Mutating a nanobody against bacterial ClpS

The target is ClpS, a bacterial adapter protein that delivers substrates to the ATP-dependent Clp protease. Its binding site combines a largely hydrophobic helical surface with neighbouring loops, one of them acidic.

Target sequence: MSQNDQQGDVATQKKSKTKAQKPRLFKVIFHNDDYTTMEFVVRALEVIFNKSPAEATQIMLRIHKRGQGVAGVYSREVAETKVHQTKEWARQEGHPLMVTMEPE

Starting nanobody: QVQLVESGGGLVQPGGSLRLSCAASGFTISDYLMGWYRQAPGKQRELVARFIIGRGAFYADSVKGRFTISGDNAKNTVYLQMNSLKPEDTAVYYCNAQGYMGSSGVIVAEYWGQGTQVTVSS

Predicted starting complex, target first:
């Protein structure tokens, strides 16, 4: 039963796992579509997601080639804000860009 | 060399119609997101309509149901049919070509025509 004490200390790992439950992070995901301009995608990544020009271009190309790409990873509240800002700006400029978020 | 040349602008009374043309050279219009923008004096340039030829079009709310964008691949030309014109449609109208996310290649370039004046006045 000494093995049970070692596995009983696995309950201590629950405490460690509880510490790992601190800030659940969320991916913000851009999805490819037929109409959004490449220029808008790059500009949104630079302005809203604080990407460098080079990184924004690489993410844009990933969205284009793979159907989607991660714009960034943030706390829930920040991710929600960035999704909203991006969608609002896209609609103002007539882009059908789909932006979602999901747990990392 | 890429060139976009607009034509068809002019003076028209309210309720009238005009058809704008944009003849493109140096590229194939089916490879680009083609569009019409307009700029009234003292205002920012705004999107009017854009499309990928052979697919659905997007229209600004202010022109929906009155304006129609279309294209002719054989002539490499894009059109804007403007019906039921209003004084607030008065502006310089610009043809535009841009790269878009659904294209078969990476097309980042953006091209503008010189513009054609549309004046709607009684």
């Amino acid at each position: 039963m000494s093995q049970n004490d070692q596995q009983g200390d696995v309950a201590t790992q629950k405490k460690s796992k509880t510490k790992a439950q601190k800030p659940r992070l969320f991916k913000v995901i851009f999805h490819n579509d037929d109409y959004t301009t490449m220029e808008f995608v790059v500009r949104a990544l630079e302005v809203i997601f604080n990407k460098s020009p080079a990184e924004a271009t690489q993410i844009m190309l990933r969205i284009h080639k793979r159907g989607q790409g991660v714009a960034g990873v943030y706390s829930r509240e920040v991710a929600e804000t960035k999704v909203h800002q991006t969608k609002e700006w896209a609609r103002q400029e007539g882009h059908p860009l789909m932006v979602t978020m999901e747990p990392e | 060399q890429v060139q976009l040349v607009e034509s068809g602008g002019g003076l028209v009374q309210p309720g009238g119609s005009l058809r704008l043309s944009c003849a493109a050279s140096g590229f194939t219009i089916s490879d680009y997101l083609m569009g019409w923008y307009r700029q009234a004096p003292g205002k920012q340039r705004e999107l009017v309509a854009r499309f990928i030829i052979g697919r659905g079009a997007f229209y600004a709310d202010s022109v929906k149901g009155r304006f129609t964008i279309s294209g002719d691949n054989a002539k490499n030309t894009v059109y804007l049919q403007m019906n039921s014109l209003k004084p607030e449609d008065t502006a310089v109208y610009y043809c535009n070509a841009q790269g878009y996310m659904g294209s078969s290649g990476v097309i980042v370039a953006e091209y503008w025509g010189q513009g054609t004046q549309v004046t709607v006045s009684s």

All structures and binding changes here are a computational model's predictions, not experimental observations. Residues are numbered sequentially along each chain, without an antibody numbering scheme.

At the start, the binder's CDR3 places M101 among target T36, M38, V41, M60, I63 and H64, while its backbone hydrogen-bonds along the target stretch from N32 to M38. CDR2 meets target D34, Y35 and E93 to H95.

1. Does V108→L, at a CDR3 valine that only grazes target M38, undermine the starting design's predicted binding? No, it builds on it. Leucine packs against target M60, probably because its longer hydrophobic side chain reaches a surface that valine cannot. This variant becomes the parent sequence, the best design so far and the base for further mutation.

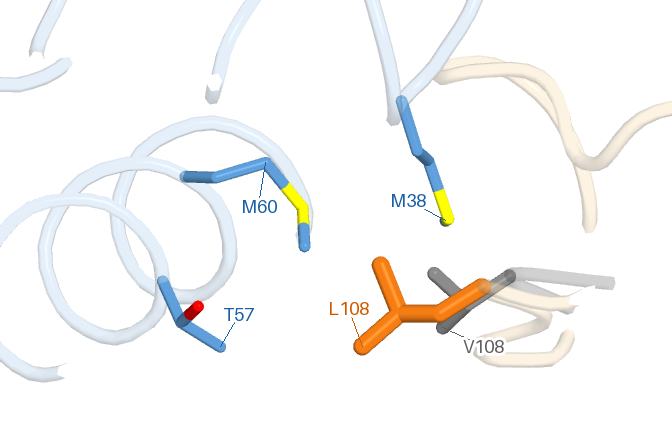
V108→L beside target M38, T57 and M60, with the old side chain gray, the new one orange and target residues blue. Throughout, dashed lines are the polar contacts of just the one model drawn; only those that persist from model to model count as bonds in the text.

2. In G56→S + Y100→F + G102→A + V106→L, the old CDR2 glycine hydrogen-bonds through its backbone to target Y35. In CDR3, Y100 skims target D34 to M38, G102 bonds backbone to backbone with target D33, and V106 rests on target M38 and L61. True or false: this variant is predicted to bind less tightly than the parent sequence? True, far less tightly, and it is dropped. No reliable bound structure emerges. Alanine may crowd position 102, but the four effects cannot be separated.

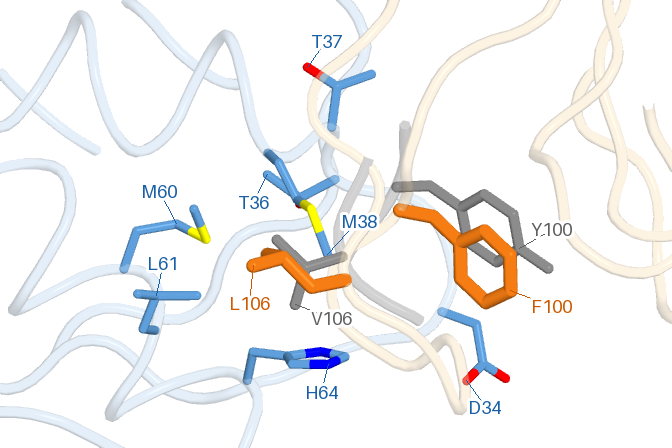
V106→L and Y100→F near target D34, T36, T37, M38, M60, L61 and H64.

3. Does G102→H alone, replacing the glycine paired with target D33's backbone, make a better or a worse binder? A far worse one in the prediction, so the parent sequence stands. The model cannot place the variant with confidence. Such close backbone pairing probably depends on glycine's small size or flexibility.

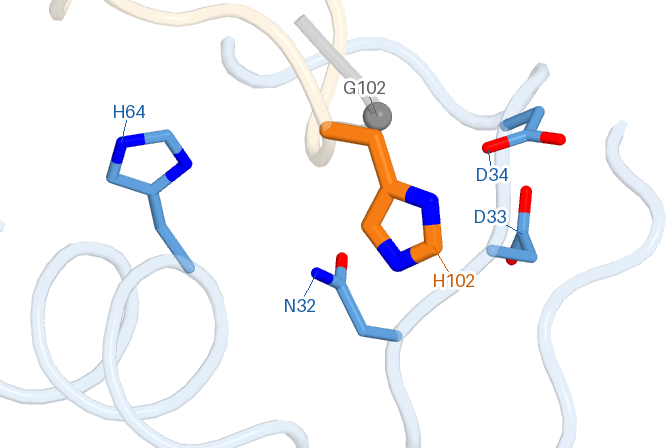
G102→H with target N32, D33, D34 and H64.

4. What happens to binding with S103→T, at a CDR3 serine whose backbone hydrogen-bonds to target H64? Predicted binding decreases, and serine stays. Threonine loses the bond and only brushes target M38 and H64. Its branched side chain may be awkward for this part of the loop.

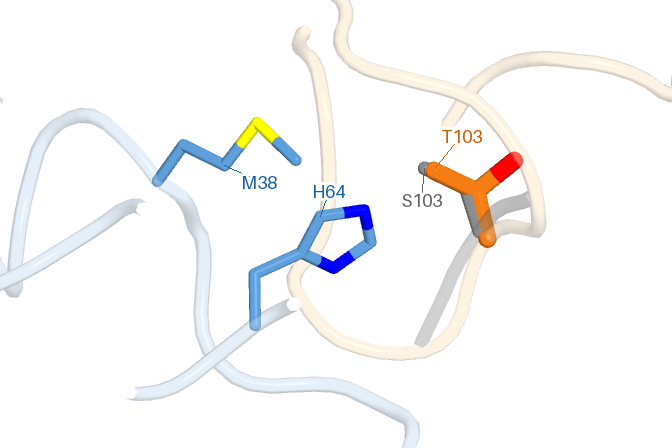
S103→T beside target M38 and H64.

5. What does E110→V, at a CDR3 glutamate with no lasting target contact, do to binding? It strengthens modelled binding and joins the parent sequence. Valine packs against target E39, and binder L33 in CDR1 gains contact with target Y35. Removing a negative charge near E39 plausibly relieves repulsion, while valine can lie along that glutamate's nonpolar stem.

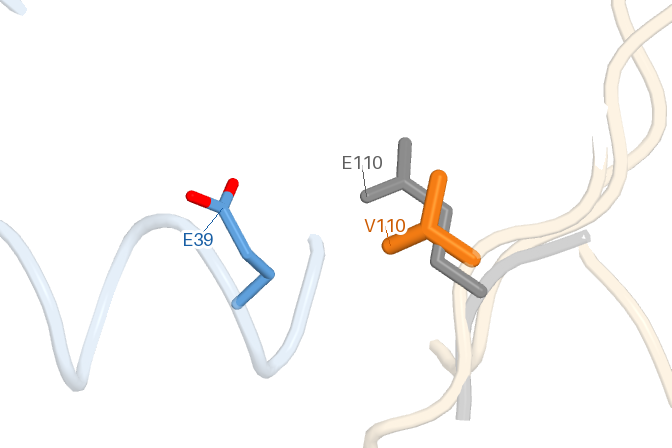
E110→V next to target E39.

6. Does G105→P, at a CDR3 glycine whose backbone hydrogen-bonds to target H64, strengthen the binder's hold? No, computed binding gets weaker, and the variant is set aside. Proline makes no persistent target contact. Its ring restricts the backbone, which may suit this version of the loop poorly; the lost bond need not be the cause.

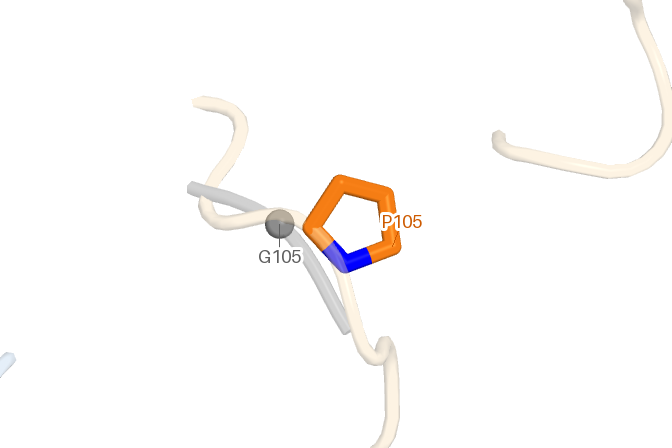
G105→P, with no target residue close enough to be drawn.

7. In CDR2, R50 hydrogen-bonds to target G94's backbone. In CDR3, Q98 lies against target T37, S103 bonds to target H64, and V106 covers target M38 and L61. Does R50→K + Q98→V + S103→T + V106→Q undermine the parent sequence's predicted binding? Yes, severely, and none is kept. The variant has no dependable modelled placement. S103→T is already unfavourable alone, and polar glutamine on a hydrophobic patch may add to the cost, though each mutation's share is unknown.

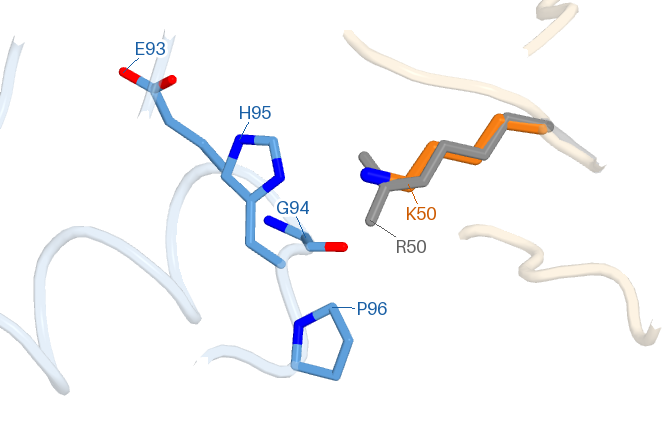
R50→K near target E93, G94, H95 and P96, with the variant laid onto the parent sequence's pose.

8. True or false: I107→D, at a CDR3 isoleucine that just brushes target M38, loosens predicted binding? False; it is roughly equal, and the parent sequence stands. Aspartate meets M38 just as lightly. Binder R55, Y100 and L108 gain packing against target Y35, D34 and V42 respectively, while binder L33 loses its packing with target Y35 and G105 its bond to target H64. These shifts may cancel, and position 107 seems peripheral enough to tolerate a charge.

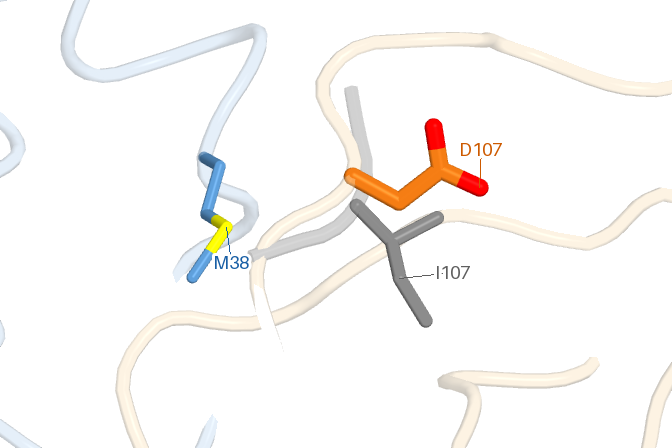
I107→D beside target M38.

9. Does G102→V, again at the glycine bonded to target D33's backbone, give a better or a worse binder? A far worse one, by prediction, so glycine stays. Valine presses against target N32, D33 and D34, and binder M101 gains contact with target T37, but the D33 backbone bond disappears, as does binder G105's bond to target H64. A side chain here probably disrupts the backbone pairing, and added packing does not compensate.

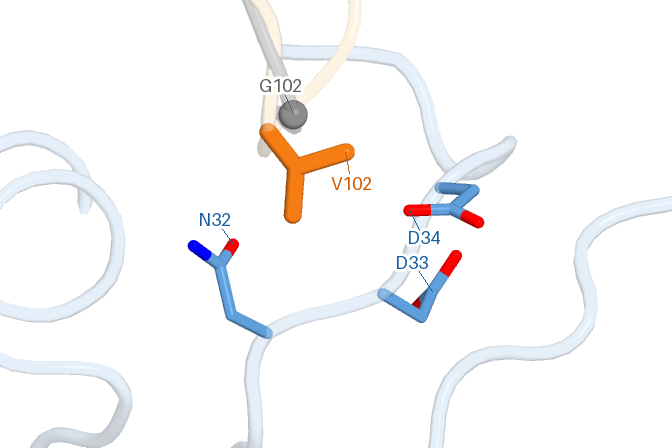
G102→V with target N32, D33 and D34.

10. F58 in CDR2 grazes target G94. In CDR3, Y100 skims target D34 to M38, G105 bonds to target H64, and I107 brushes target M38. What happens with F58→Q + Y100→H + G105→P + I107→D? Predicted binding increases, and all four enter the parent sequence. H100 hydrogen-bonds to target D34's backbone, while Q58, P105 and D107 make only slight contact. Binder R55 gains a bond to that same backbone and packing with target Y35, which binder L33 loses, and L108 reaches target V42. The new hydrogen bonds may explain the gain, but no single mutation can be credited. Proline's cost on its own is apparently offset or absent in this setting.

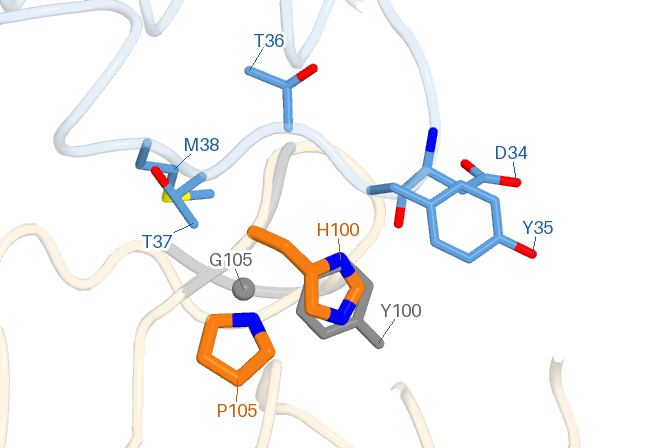
Y100→H and G105→P near target D34, Y35, T36, T37 and M38.

11. Binder L33 lightly meets target Y35 and T37, the backbones of G102 and S103 bond to target D33 and H64 respectively, and L108 nestles among target M38, V42 and M60. What does L33→D + G102→E + S103→A + L108→Y do to binding? It greatly weakens computed binding and is discarded. No trustworthy structure is available to explain this. Losing G102 is a likely contributor, and the target's acidic loop may repel the added negative charges.

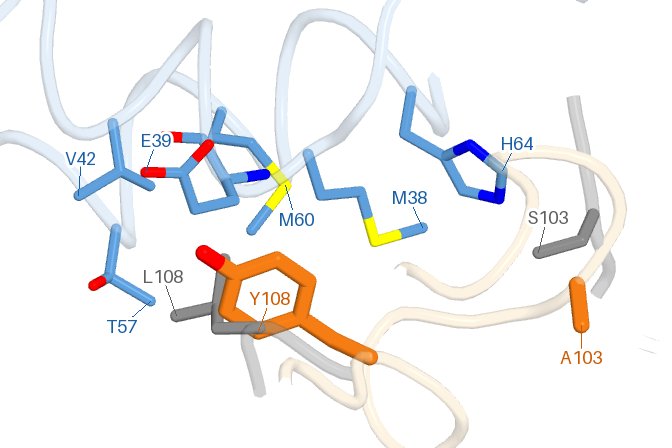
L108→Y and S103→A near target M38, E39, V42, T57, M60 and H64.

12. Within CDR3, S104 grazes target H64, V106 rests on target M38 and L61, L108 on target M38, V42 and M60, and V110 on target E39. Does S104→D + V106→A + L108→F + V110→L strengthen the hold? No, predicted binding gets much weaker, and the parent sequence remains. D104 and A106 make only glancing contacts, F108 trades target M60 for E39, and L110 has no stable partner. Eroded hydrophobic packing at several positions is a plausible cause.

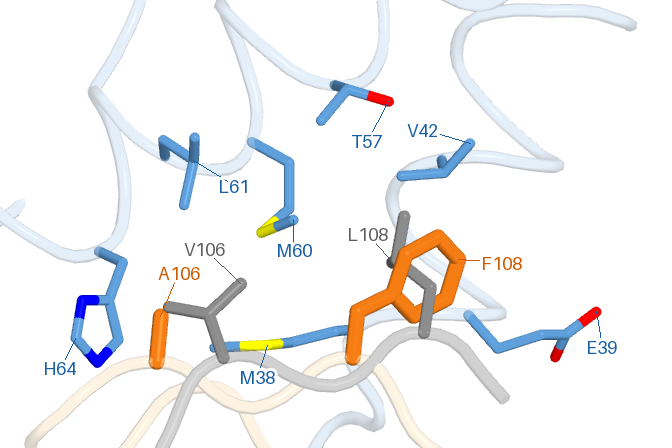
L108→F and V106→A near target M38, E39, V42, T57, M60, L61 and H64.

13. R55 in CDR2 forms a salt bridge with target D34, bonds to its backbone and leans on target Y35. Does R55→L undermine predicted binding? No, the variant keeps pace, though it is not adopted. Leucine merely brushes D34, while binder S103 loses its bond to target H64 and V106 its packing with target M38. The contacts do not explain why these losses cost so little.

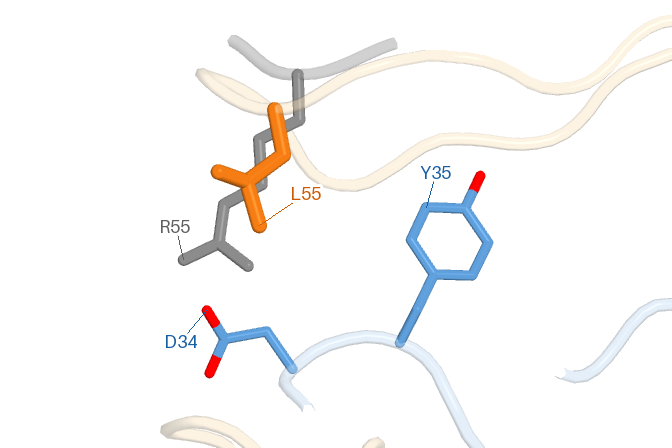
R55→L beside target D34 and Y35.

14. True or false: V106→W, at the valine lying on target M38 and L61, makes modelled binding less tight? True, and valine stays. Tryptophan keeps both contacts and adds target T57, while binder H100 gains packing with target D34 and R55 loses its bond to that residue's backbone. The large ring may strain the loop's fit despite touching more of the target.

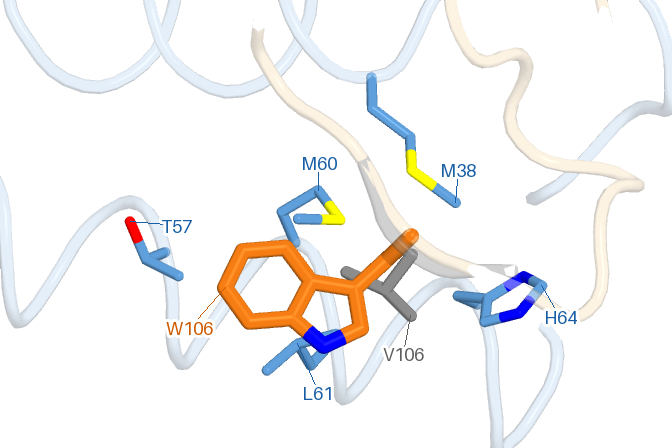
V106→W with target M38, T57, M60, L61 and H64.

15. Binder R55 engages target D34 and Y35, P105 skims target M38, and V106 and L108 together cover target M38, V42, M60 and L61. Does R55→M + P105→V + V106→L + L108→Y make a better or a worse binder? A worse one in the model, so the parent sequence stands. M55 keeps only target Y35, and V105 remains marginal. L106 exchanges target M38 for H64, and Y108 exchanges target V42 for T57. The larger residues at 106 and 108 may fit less well, but neither is tested alone.

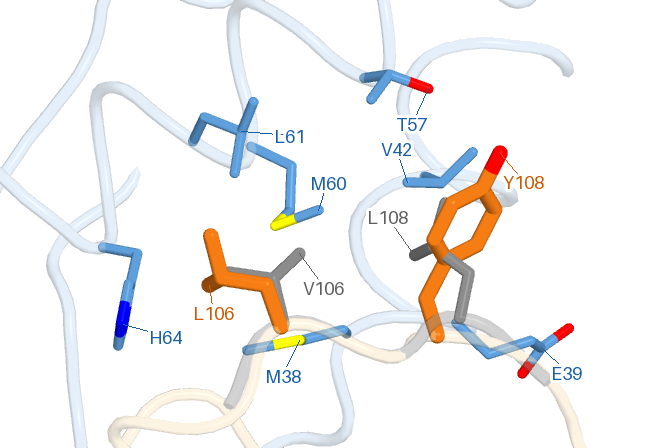
L108→Y and V106→L near target M38, E39, V42, T57, M60, L61 and H64.

16. What happens with S103→G, at the serine whose backbone bonds to target H64? Predicted binding stays put, and serine is retained. Glycine loses that bond and only skims target M38 and H64. Binder G102 gains a bond to target D34's backbone as R55 loses one. Since threonine and glycine both forfeit the H64 bond, threonine's penalty more likely comes from its shape.

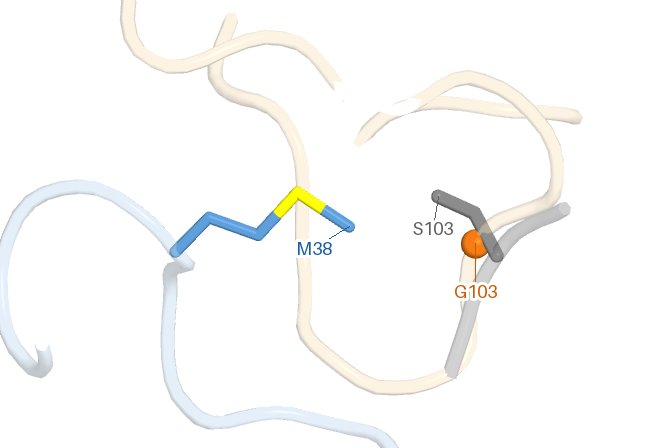
S103→G beside target M38.

The best design overall is variant 10, carrying F58→Q + Y100→H + G105→P + I107→D + V108→L + E110→V. It is predicted to bind far better than the starting nanobody, and its interface is modelled with confidence.

Final nanobody: QVQLVESGGGLVQPGGSLRLSCAASGFTISDYLMGWYRQAPGKQRELVARFIIGRGAQYADSVKGRFTISGDNAKNTVYLQMNSLKPEDTAVYYCNAQGHMGSSPVDLAVYWGQGTQVTVSS

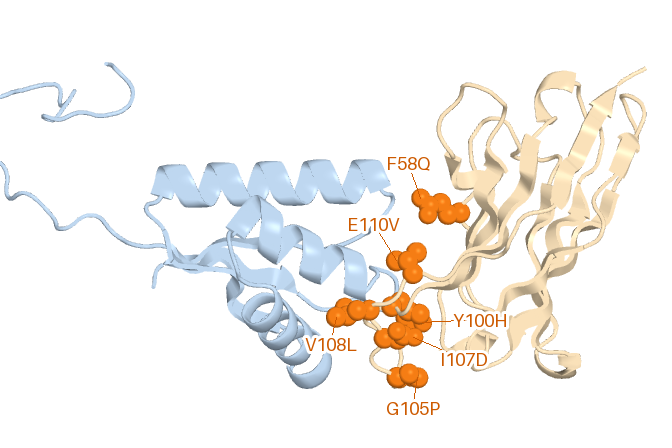
The whole final complex, with the target pale blue, the binder pale orange and side chains that differ from the start as orange spheres.

What, then, does ClpS want from a binder? The predictions favour a CDR3 that seats M101 in the hydrophobic pocket and pairs the backbones of G99, M101 and G102 with target M38, T36 and D33, although G99 and M101 are never varied. Over the helices they favour moderately sized aliphatic side chains: valine at 106 against target M38 and L61, leucine at 108 against target M38, V42 and M60, and uncharged valine at 110 beside target E39. Polar H100 and R55 bond to target D34, and R50 to the backbones of target E93 and G94, though histidine's benefit is not isolated and leucine can stand in at 55.

The predictions argue most strongly against replacing binder G102. They also disfavour threonine at 103, tryptophan at 106, glutamate at 110 and proline introduced alone at 105. Aromatic residues at 108 deserve caution too, although that evidence comes only from combined mutations.